# Fitting a helical minibinder to a PIN domain protein

The target, a PIN domain-containing protein from Verrucomicrobiota: MNYADTSFIAAAYAVDTNTPEARRYMVEAEPRLPFTFLHWPEVAKALWSNHPTLAETVWDELKGALADGQTLYRPKLDADTVAQRAAGLMRHYAQRWPKLGAIDVMHVSAAVELGAKTFLSFDSRSYQRVLASTQNLQVWPVLTREEAAHLK

The starting minibinder, 90 residues long: NELMELYERVKEKVKDDEELEKEFQEIVQYAFIQIGNILNLAKRAKRTDDEKEKKALEKKIKKKTKKAKKDFKEHLEKAEEKVDEKKAKQ

Backbone model:
Amino acid sequence: MNYADTSFIAAAYAVDTNTPEARRYMVEAEPRLPFTFLHWPEVAKALWSNHPTLAETVWDELKGALADGQTLYRPKLDADTVAQRAAGLMRHYAQRWPKLGAIDVMHVSAAVELGAKTFLSFDSRSYQRVLASTQNLQVWPVLTREEAAHLK
Amino acid sequence: NELMELYERVKEKVKDDEELEKEFQEIVQYAFIQIGNILNLAKRAKRTDDEKEKKALEKKIKKKTKKAKKDFKEHLEKAEEKVDEKKAKQ
Repeated sequence: MNYADTSFIAAAYAVDTNTPEARRYMVEAEPRLPFTFLHWPEVAKALWSNHPTLAETVWDELKGALADGQTLYRPKLDADTVAQRAAGLMRHYAQRWPKLGAIDVMHVSAAVELGAKTFLSFDSRSYQRVLASTQNLQVWPVLTREEAAHLK
Repeated sequence: NELMELYERVKEKVKDDEELEKEFQEIVQYAFIQIGNILNLAKRAKRTDDEKEKKALEKKIKKKTKKAKKDFKEHLEKAEEKVDEKKAKQ
């Protein structure tokens, strides 16, 4: 089971430097991705901030994909449970990785709560991908050398 | 045709504005991505032995093709409005 953060979903459905790689993954792995309460505001921000001319079109495509349920779906997921796990992770890692954001920790926590095995993210700057690796998630794309160094 | 004329007109209007040129290129890239998605559906429709699946894919292809054309036109029209407004303010 795959979990994608907003960076992957935006790349897969809009236009981004990572879109070719994201689209290739979608074709080859044919994942069915959970679209959580976290994704709604982040995807909207990414679309309207970065792609204002395309935003409404891509937003409608995402809603259509959710409605048919073949590539995106709304998971059963309790927000307070995710937040409590995220708080625990933040207490453990906040001093080690001061740039680790609350929403980034929430995505990893949601992935763990849903029983994900693979964490899809292009966000190599937030430590989110490194955190996911500490939680026994397979990170795709593979961690950079710089990211992997933080696991020592 | 009308869509090609719109495309060429917008391309020419935005060529000297780095920000608007970038938006124009995103509009074009998005259209190519939609064409690629439609072609993948067509390949699946040719491959399948399931007549019900084939008919469903053919219907989806028609719908997505019509939408892709409509979206491309609308995106180009929005880009033209932006460049025309920006030039009017100068």

The site was largely helical. The binder's second helix lay across target Val15, Thr19, Leu54, Thr57 and Val58, with hydrogen bonds to target Arg23 and His51. Its third helix ran along the target from Thr53 to the acidic Glu61. All structures here, and all gains, losses and ties, were computed rather than measured.

## The Leu54 patch and its polar surroundings

The first design changed glutamate 26 to lysine, tyrosine 30 to phenylalanine and lysine 67 to aspartate, and it underperformed the start in silico. Phe30 kept the tyrosine's packing, while Lys26 traded a hydrogen bond to target His51 for one to the backbone of target Asn50. Binder positions 64 and 67 both lost their salt bridges to target Glu61, a plausible cost of bringing a carboxylate toward an acidic surface.

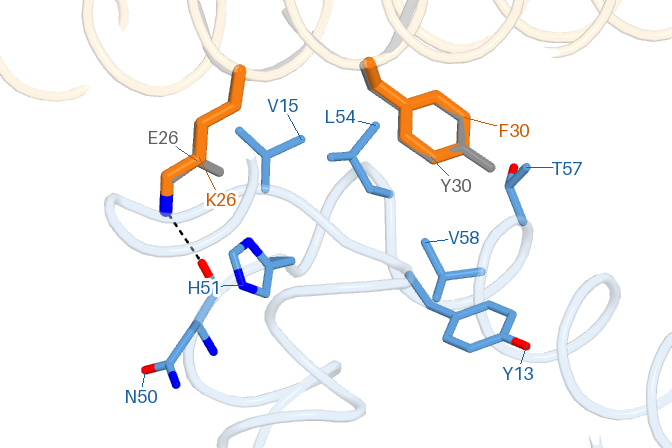
Tyrosine 30 to phenylalanine and glutamate 26 to lysine near target Asn50, His51 and Leu54, with old side chains gray, new ones orange and target residues blue. Dashes in these pictures mark polar contacts in a single prediction; the text counts only contacts that most of the models share.

Changing lysine 60 to arginine left computed binding about level with the start, which remained the best design so far. On the third helix, a glancing contact with target Gln70 became a hydrogen bond, while binder His75 stopped packing against target Thr53.

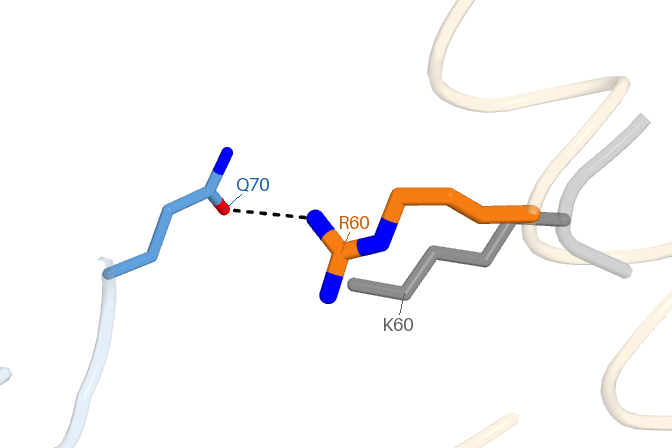
Lysine 60 to arginine beside target Gln70.

The next design changed glutamate 26 to asparagine, tyrosine 30 to leucine and arginine 44 to valine, and it outperformed the start in silico. Leu30 still covered target Leu54, Thr57 and Val58, Asn26 now lay against target Val15, and Val44 met target Gln70 where the arginine had lacked a steady partner. The binder shifted, bringing its Ile33 onto target Tyr13 and Ala14 and its Gln29 onto target Thr19, although its lysines lost their bridges to target Glu61. Smaller side chains may have let the second helix seat better, but no change was tested alone. All three were carried forward in the new best design so far.

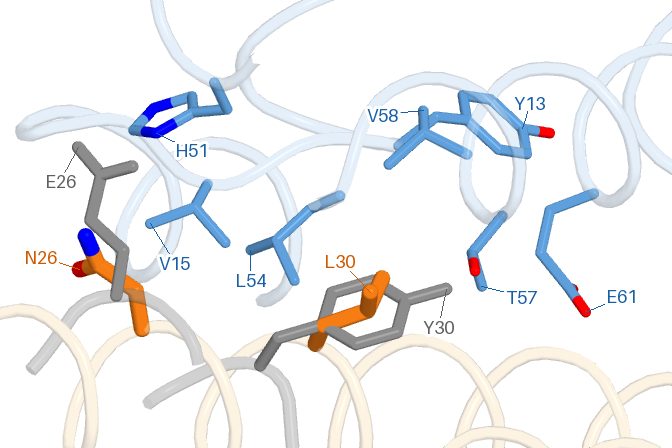
Tyrosine 30 to leucine and glutamate 26 to asparagine among target Val15, His51, Leu54 and Val58.

## The acidic helix and the Val15 loop

With valine 44 to lysine, lysine 64 to arginine and aspartate 71 to histidine, computed binding went down from the best design so far. Lys44 added a hydrogen bond to target Gln70, Arg64 bridged to target Glu61 and Asp68, and His71 removed a negative charge near that glutamate. These attractive pairings may have been outweighed by lost packing, of binder Gln29 on target Thr19 and binder Lys67 on target Asp60.

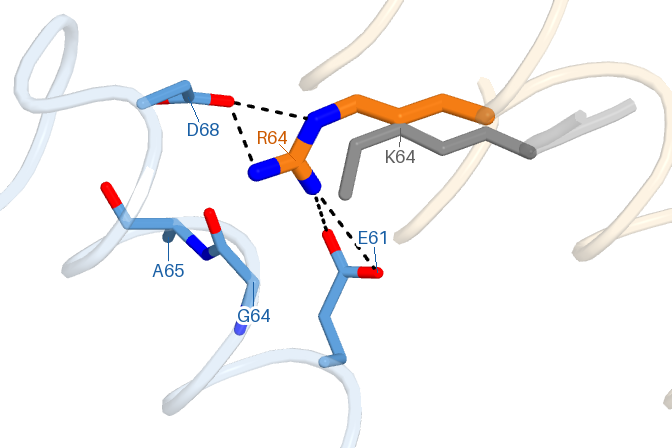
Lysine 64 to arginine beside target Glu61, Gly64, Ala65 and Asp68.

A design combining glutamine 29 to alanine, arginine 47 to asparagine and aspartate 71 to arginine underperformed badly in silico. The short Ala29 reached target Val15 but not Thr19, and Asn47 gave up the salt bridge to target Glu30. Arg71 paired with target Asp60, apparently at the expense of binder Lys67, and binder Gln34 lost its hydrogen bond to target Glu61.

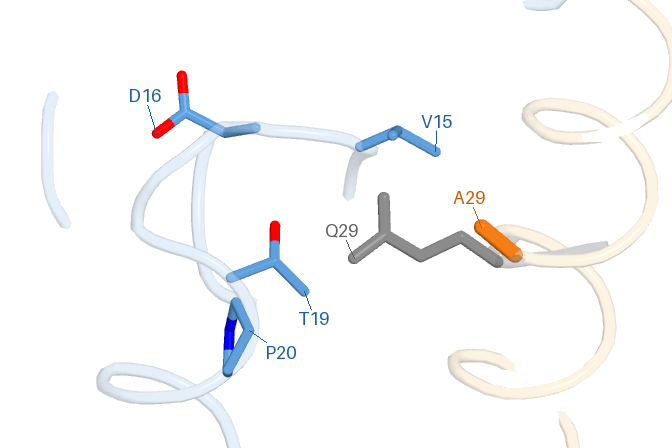
Glutamine 29 to alanine near target Val15, Asp16, Thr19 and Pro20.

When glutamine 29 to alanine came with glutamate 58 to arginine and lysine 64 to arginine, computed binding was essentially unchanged, and the changes were not kept. Ala29 again lost target Thr19, and Arg58 found no lasting partner. Arg64 engaged target Gly64 and Asp68, which the lysine had only brushed. Either the alanine cost little or the other changes compensated for it.

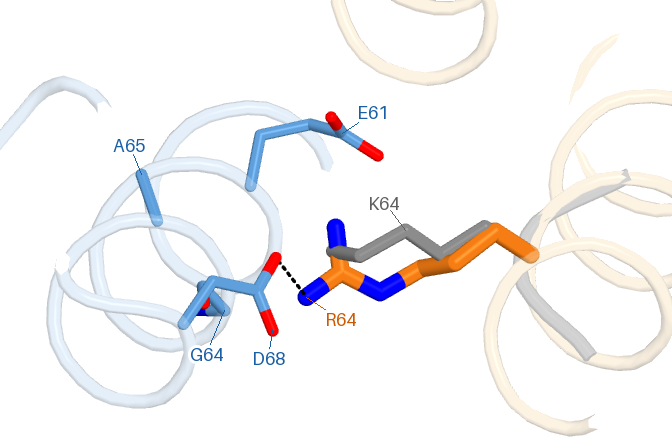
Lysine 64 to arginine with target Glu61, Gly64, Ala65 and Asp68.

Computed binding went down sharply with glutamine 29 to arginine, lysine 43 to tyrosine and lysine 64 to alanine. The binder could not be placed reliably, so its new contacts were unknown. Lys43 had formed a salt bridge with target Glu30, which a neutral tyrosine could not reproduce.

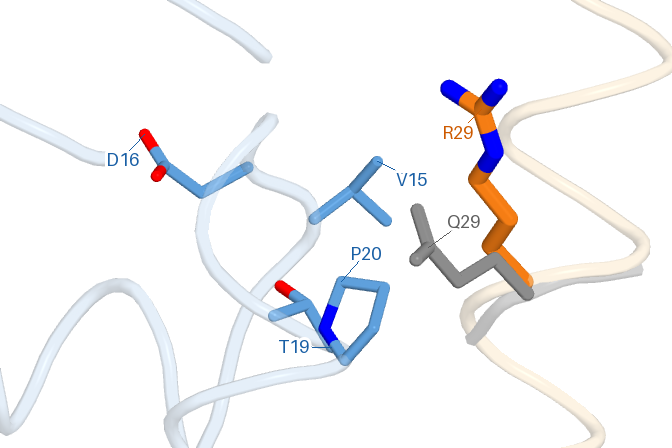
Glutamine 29 to arginine near target Val15, Asp16 and Thr19.

On its own, asparagine 26 to glycine underperformed by a wide margin in silico. The asparagine had rested on target Val15, whereas glycine only grazed target Val15 and Leu54. Binder Lys67 also left target Asp60, though binder Lys60 gained a bridge to target Asp68. Removing the side chain probably cost useful packing, and glycine's flexibility may have loosened the helix.

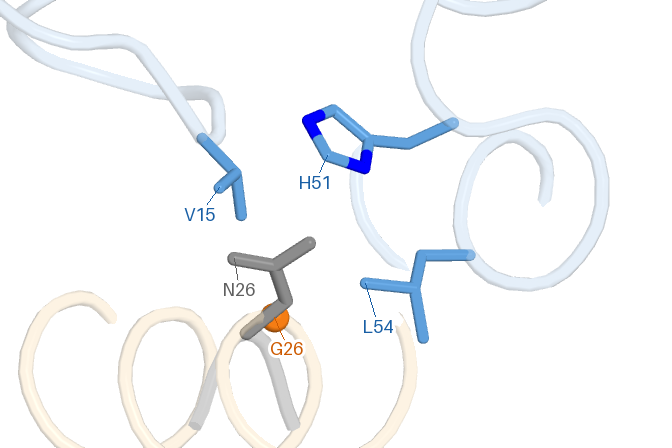
Asparagine 26 to glycine beside target Val15, His51 and Leu54.

## The central polar contacts and their flanks

Glutamine 34 to glutamate, lysine 67 to asparagine and histidine 75 to arginine together sent computed binding far down. No trustworthy complex emerged. The original residues had engaged target Glu61, Asp60 and Thr57, respectively. Glu34 would have put a negative charge where an amide had hydrogen-bonded to a carboxylate, making repulsion one possible cause.

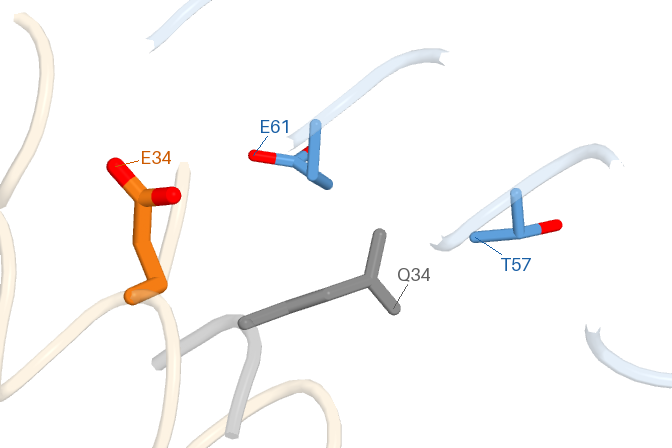
Glutamine 34 to glutamate near target Thr57 and Glu61.

The design with asparagine 26 to tyrosine, asparagine 37 to lysine and leucine 41 to valine greatly underperformed in silico. Its placement was uncertain, leaving only the old contacts as clues. Asn37 had hydrogen-bonded to both target Arg23 and Glu61, a role suited to an amide, which can accept and donate. A lysine side chain can only donate.

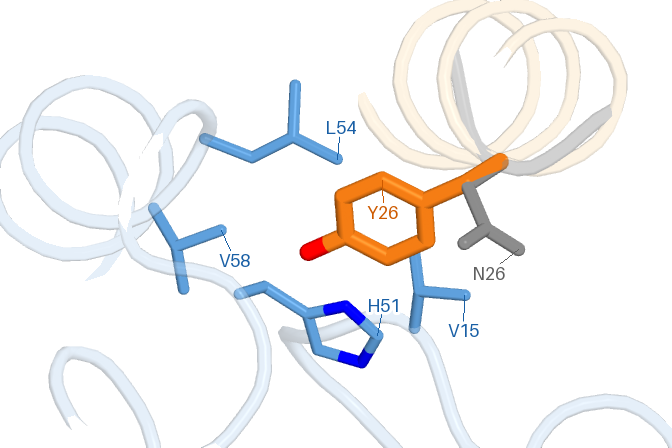
Asparagine 26 to tyrosine, laid onto the earlier design's pose, near target Val15, His51 and Leu54.

For isoleucine 27 to phenylalanine, glutamine 29 to phenylalanine and lysine 43 to tyrosine, computed binding went down steeply. The prediction settled on no dependable arrangement. The rings may have been too bulky near target Leu54 and Val15, and the charge facing target Glu30 was again removed.

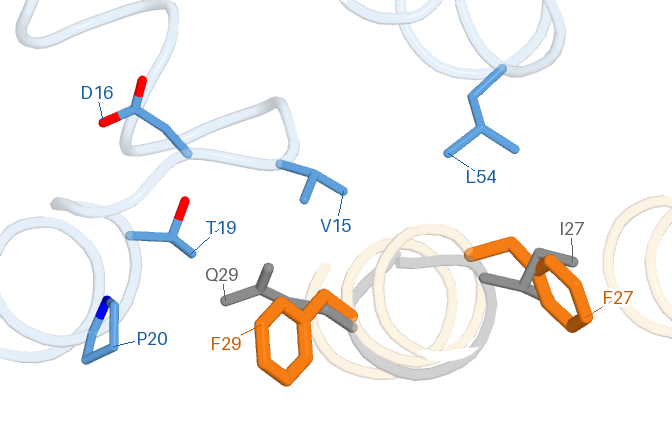
Glutamine 29 and isoleucine 27, each changed to phenylalanine and overlaid on the earlier design's pose, with target Val15, Thr19 and Leu54.

Changing asparagine 26 to arginine, leucine 41 to phenylalanine and histidine 75 to leucine gave a design that underperformed heavily in silico. Phe41 spread from target Gln70 onto Asp68, but Arg26 only skimmed target Val15. Leu75 packed against target Thr53 and Leu54 without the histidine's hydrogen bond to target Thr57. Binder Ile33 lost target Tyr13 and binder Asn37 lost target Glu61, suggesting that gains at the edges came at the centre's expense.

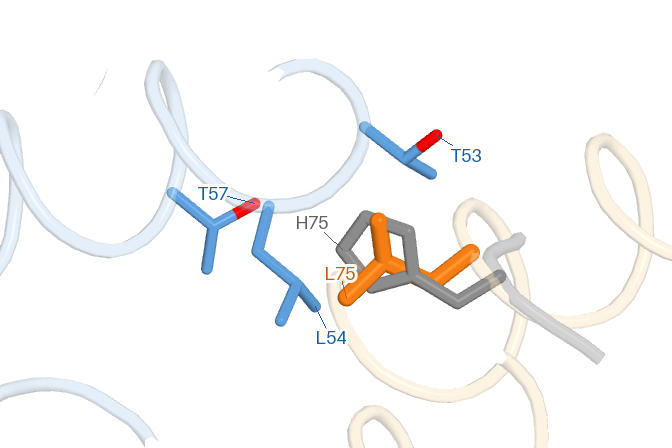
Histidine 75 to leucine beside target Thr53, Leu54 and Thr57.

Next came glutamate 23 to threonine, glutamine 34 to glycine and arginine 47 to lysine, and computed binding went down a long way. There was no reliable structure to inspect. Binder Glu23 had scarcely reached target Thr53, and Lys47 preserved a positive charge. The likeliest suspect was therefore Gly34, which removed a mid-helix partner for target Glu61.

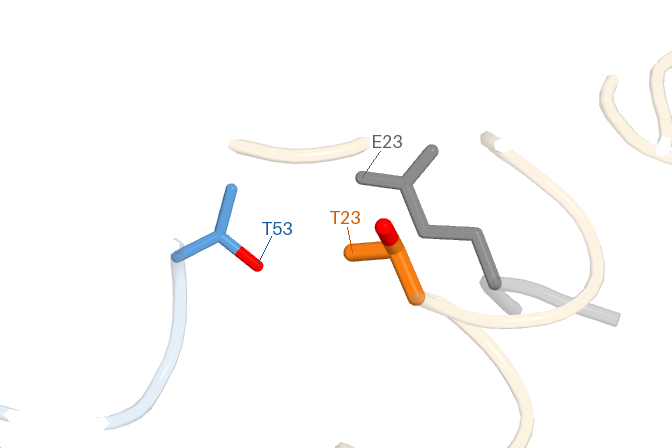
Glutamate 23 to threonine near target Thr53.

The single change of aspartate 71 to glutamate strongly underperformed in silico. Glu71 still lay on target Thr57 and no longer held its charge close to target Glu61. However, binder Gln34 lost its hold on that glutamate, and binder Lys67 stopped packing against target Asp60. One extra methylene seemed enough to unsettle the neighbours.

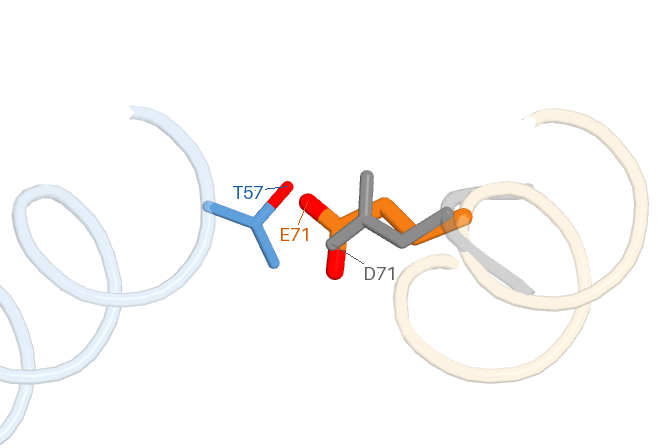
Aspartate 71 to glutamate against target Thr57.

## Along the second helix, from target Leu54 to Glu30

With leucine 30 to methionine, asparagine 37 to histidine and leucine 41 to isoleucine, computed binding went down greatly. Met30 kept the leucine's partners, and His37 kept the hydrogen bonds while adding packing on target Tyr13. The beta-branched Ile41 lost target Gln70, however, and binder Asn26 and Gln29 came off target Val15 and Thr19, respectively. The altered shapes may have disturbed how the helix sat.

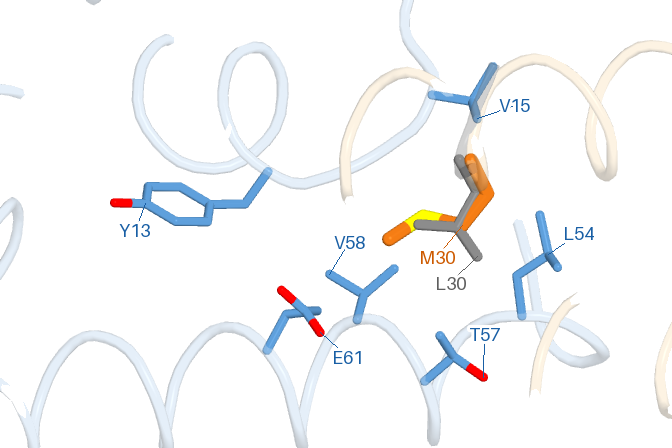
Leucine 30 to methionine among target Tyr13, Leu54, Thr57 and Val58.

Another design joined leucine 30 to methionine with isoleucine 33 to leucine and asparagine 37 to tyrosine, and it underperformed severely in silico. Met30 again covered the same patch, but Leu33 lost target Tyr13. Tyr37 left target Arg23 and Glu61 for target Ala65, Asp68 and Thr71, perhaps because it was too long for the asparagine's place.

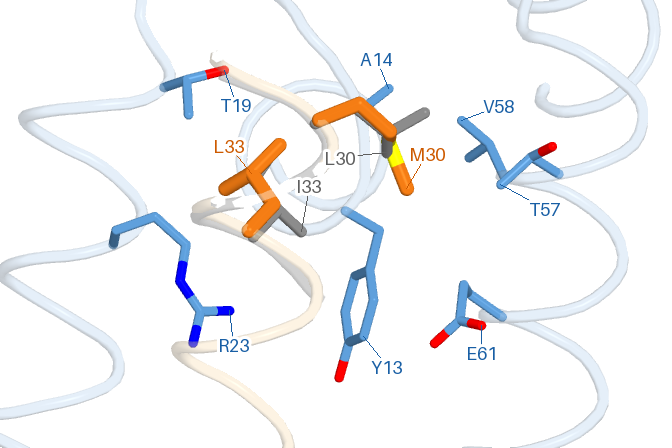
Isoleucine 33 to leucine and leucine 30 to methionine near target Tyr13, Ala14, Thr19 and Val58.

Changing only asparagine 40 to leucine made computed binding go up, and the change was kept. The asparagine had lightly touched target Gln70 and Thr71. Leucine grazed target Arg23, Met26, Val27, Glu30 and Thr71, while binder Ile33 gained packing on target Val15. A nonpolar side chain may have suited the methionine and valine better, though such faint contacts did not fully explain the gain.

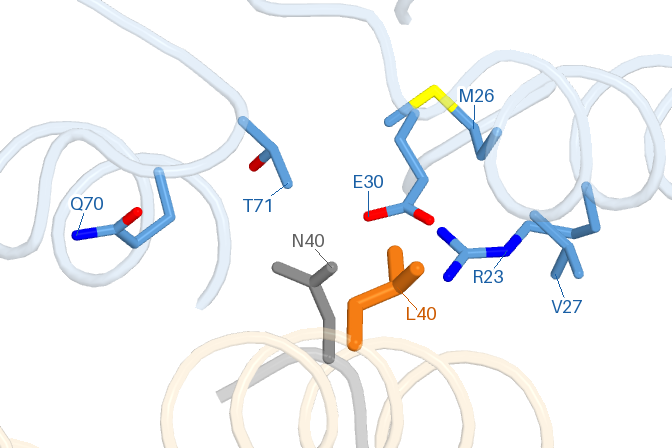
Asparagine 40 to leucine among target Arg23, Met26, Val27, Glu30, Gln70 and Thr71.

## The interface as a whole

The best design overall carried glutamate 26 to asparagine, tyrosine 30 to leucine, asparagine 40 to leucine and arginine 44 to valine. It far outperformed the start in silico, with a confidently predicted interface.

Its sequence: NELMELYERVKEKVKDDEELEKEFQNIVQLAFIQIGNILLLAKVAKRTDDEKEKKALEKKIKKKTKKAKKDFKEHLEKAEEKVDEKKAKQ

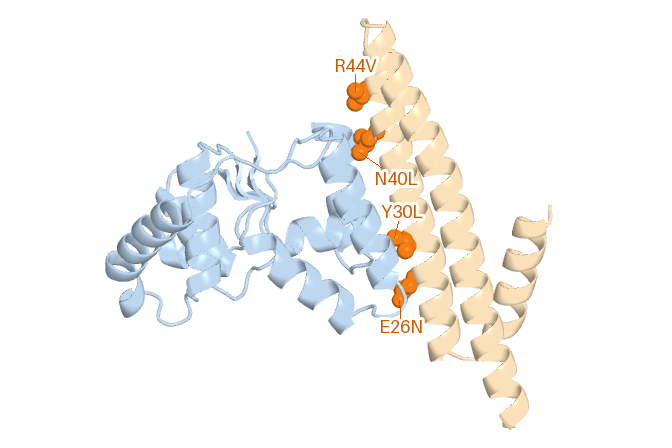
The final complex, with the target pale blue, the binder pale orange and side chains that differ from the start as orange spheres.

The predictions favored a second helix with modestly sized side chains: Asn26 and Gln29 on target Val15, Leu30 on target Leu54, Thr57 and Val58, and Ile33 against target Tyr13 through Val15. Further along, they favored amides, with Gln34 and Asn37 bonding to target Glu61 and Asn37 also to target Arg23. Beyond those came nonpolar residues, Leu40 near target Met26 and Val27 and Leu41 on target Gln70.

Around this core, the favored design met the target's acids with positive charges: Lys43 and Arg47 at target Glu30, Lys64 at target Asp68 and Lys67 at target Asp60. Binder Asp71 and His75 held target Thr57.

The clearest things to avoid were glycine at binder position 26 and glutamate at 71, each tested alone. Larger residues at 26 or 37, replacement of Gln34 and loss of charge at 43 or 47 were also disfavored, though only in combination with other changes. Extra salt bridges did not raise predicted binding when existing packing was lost along the way.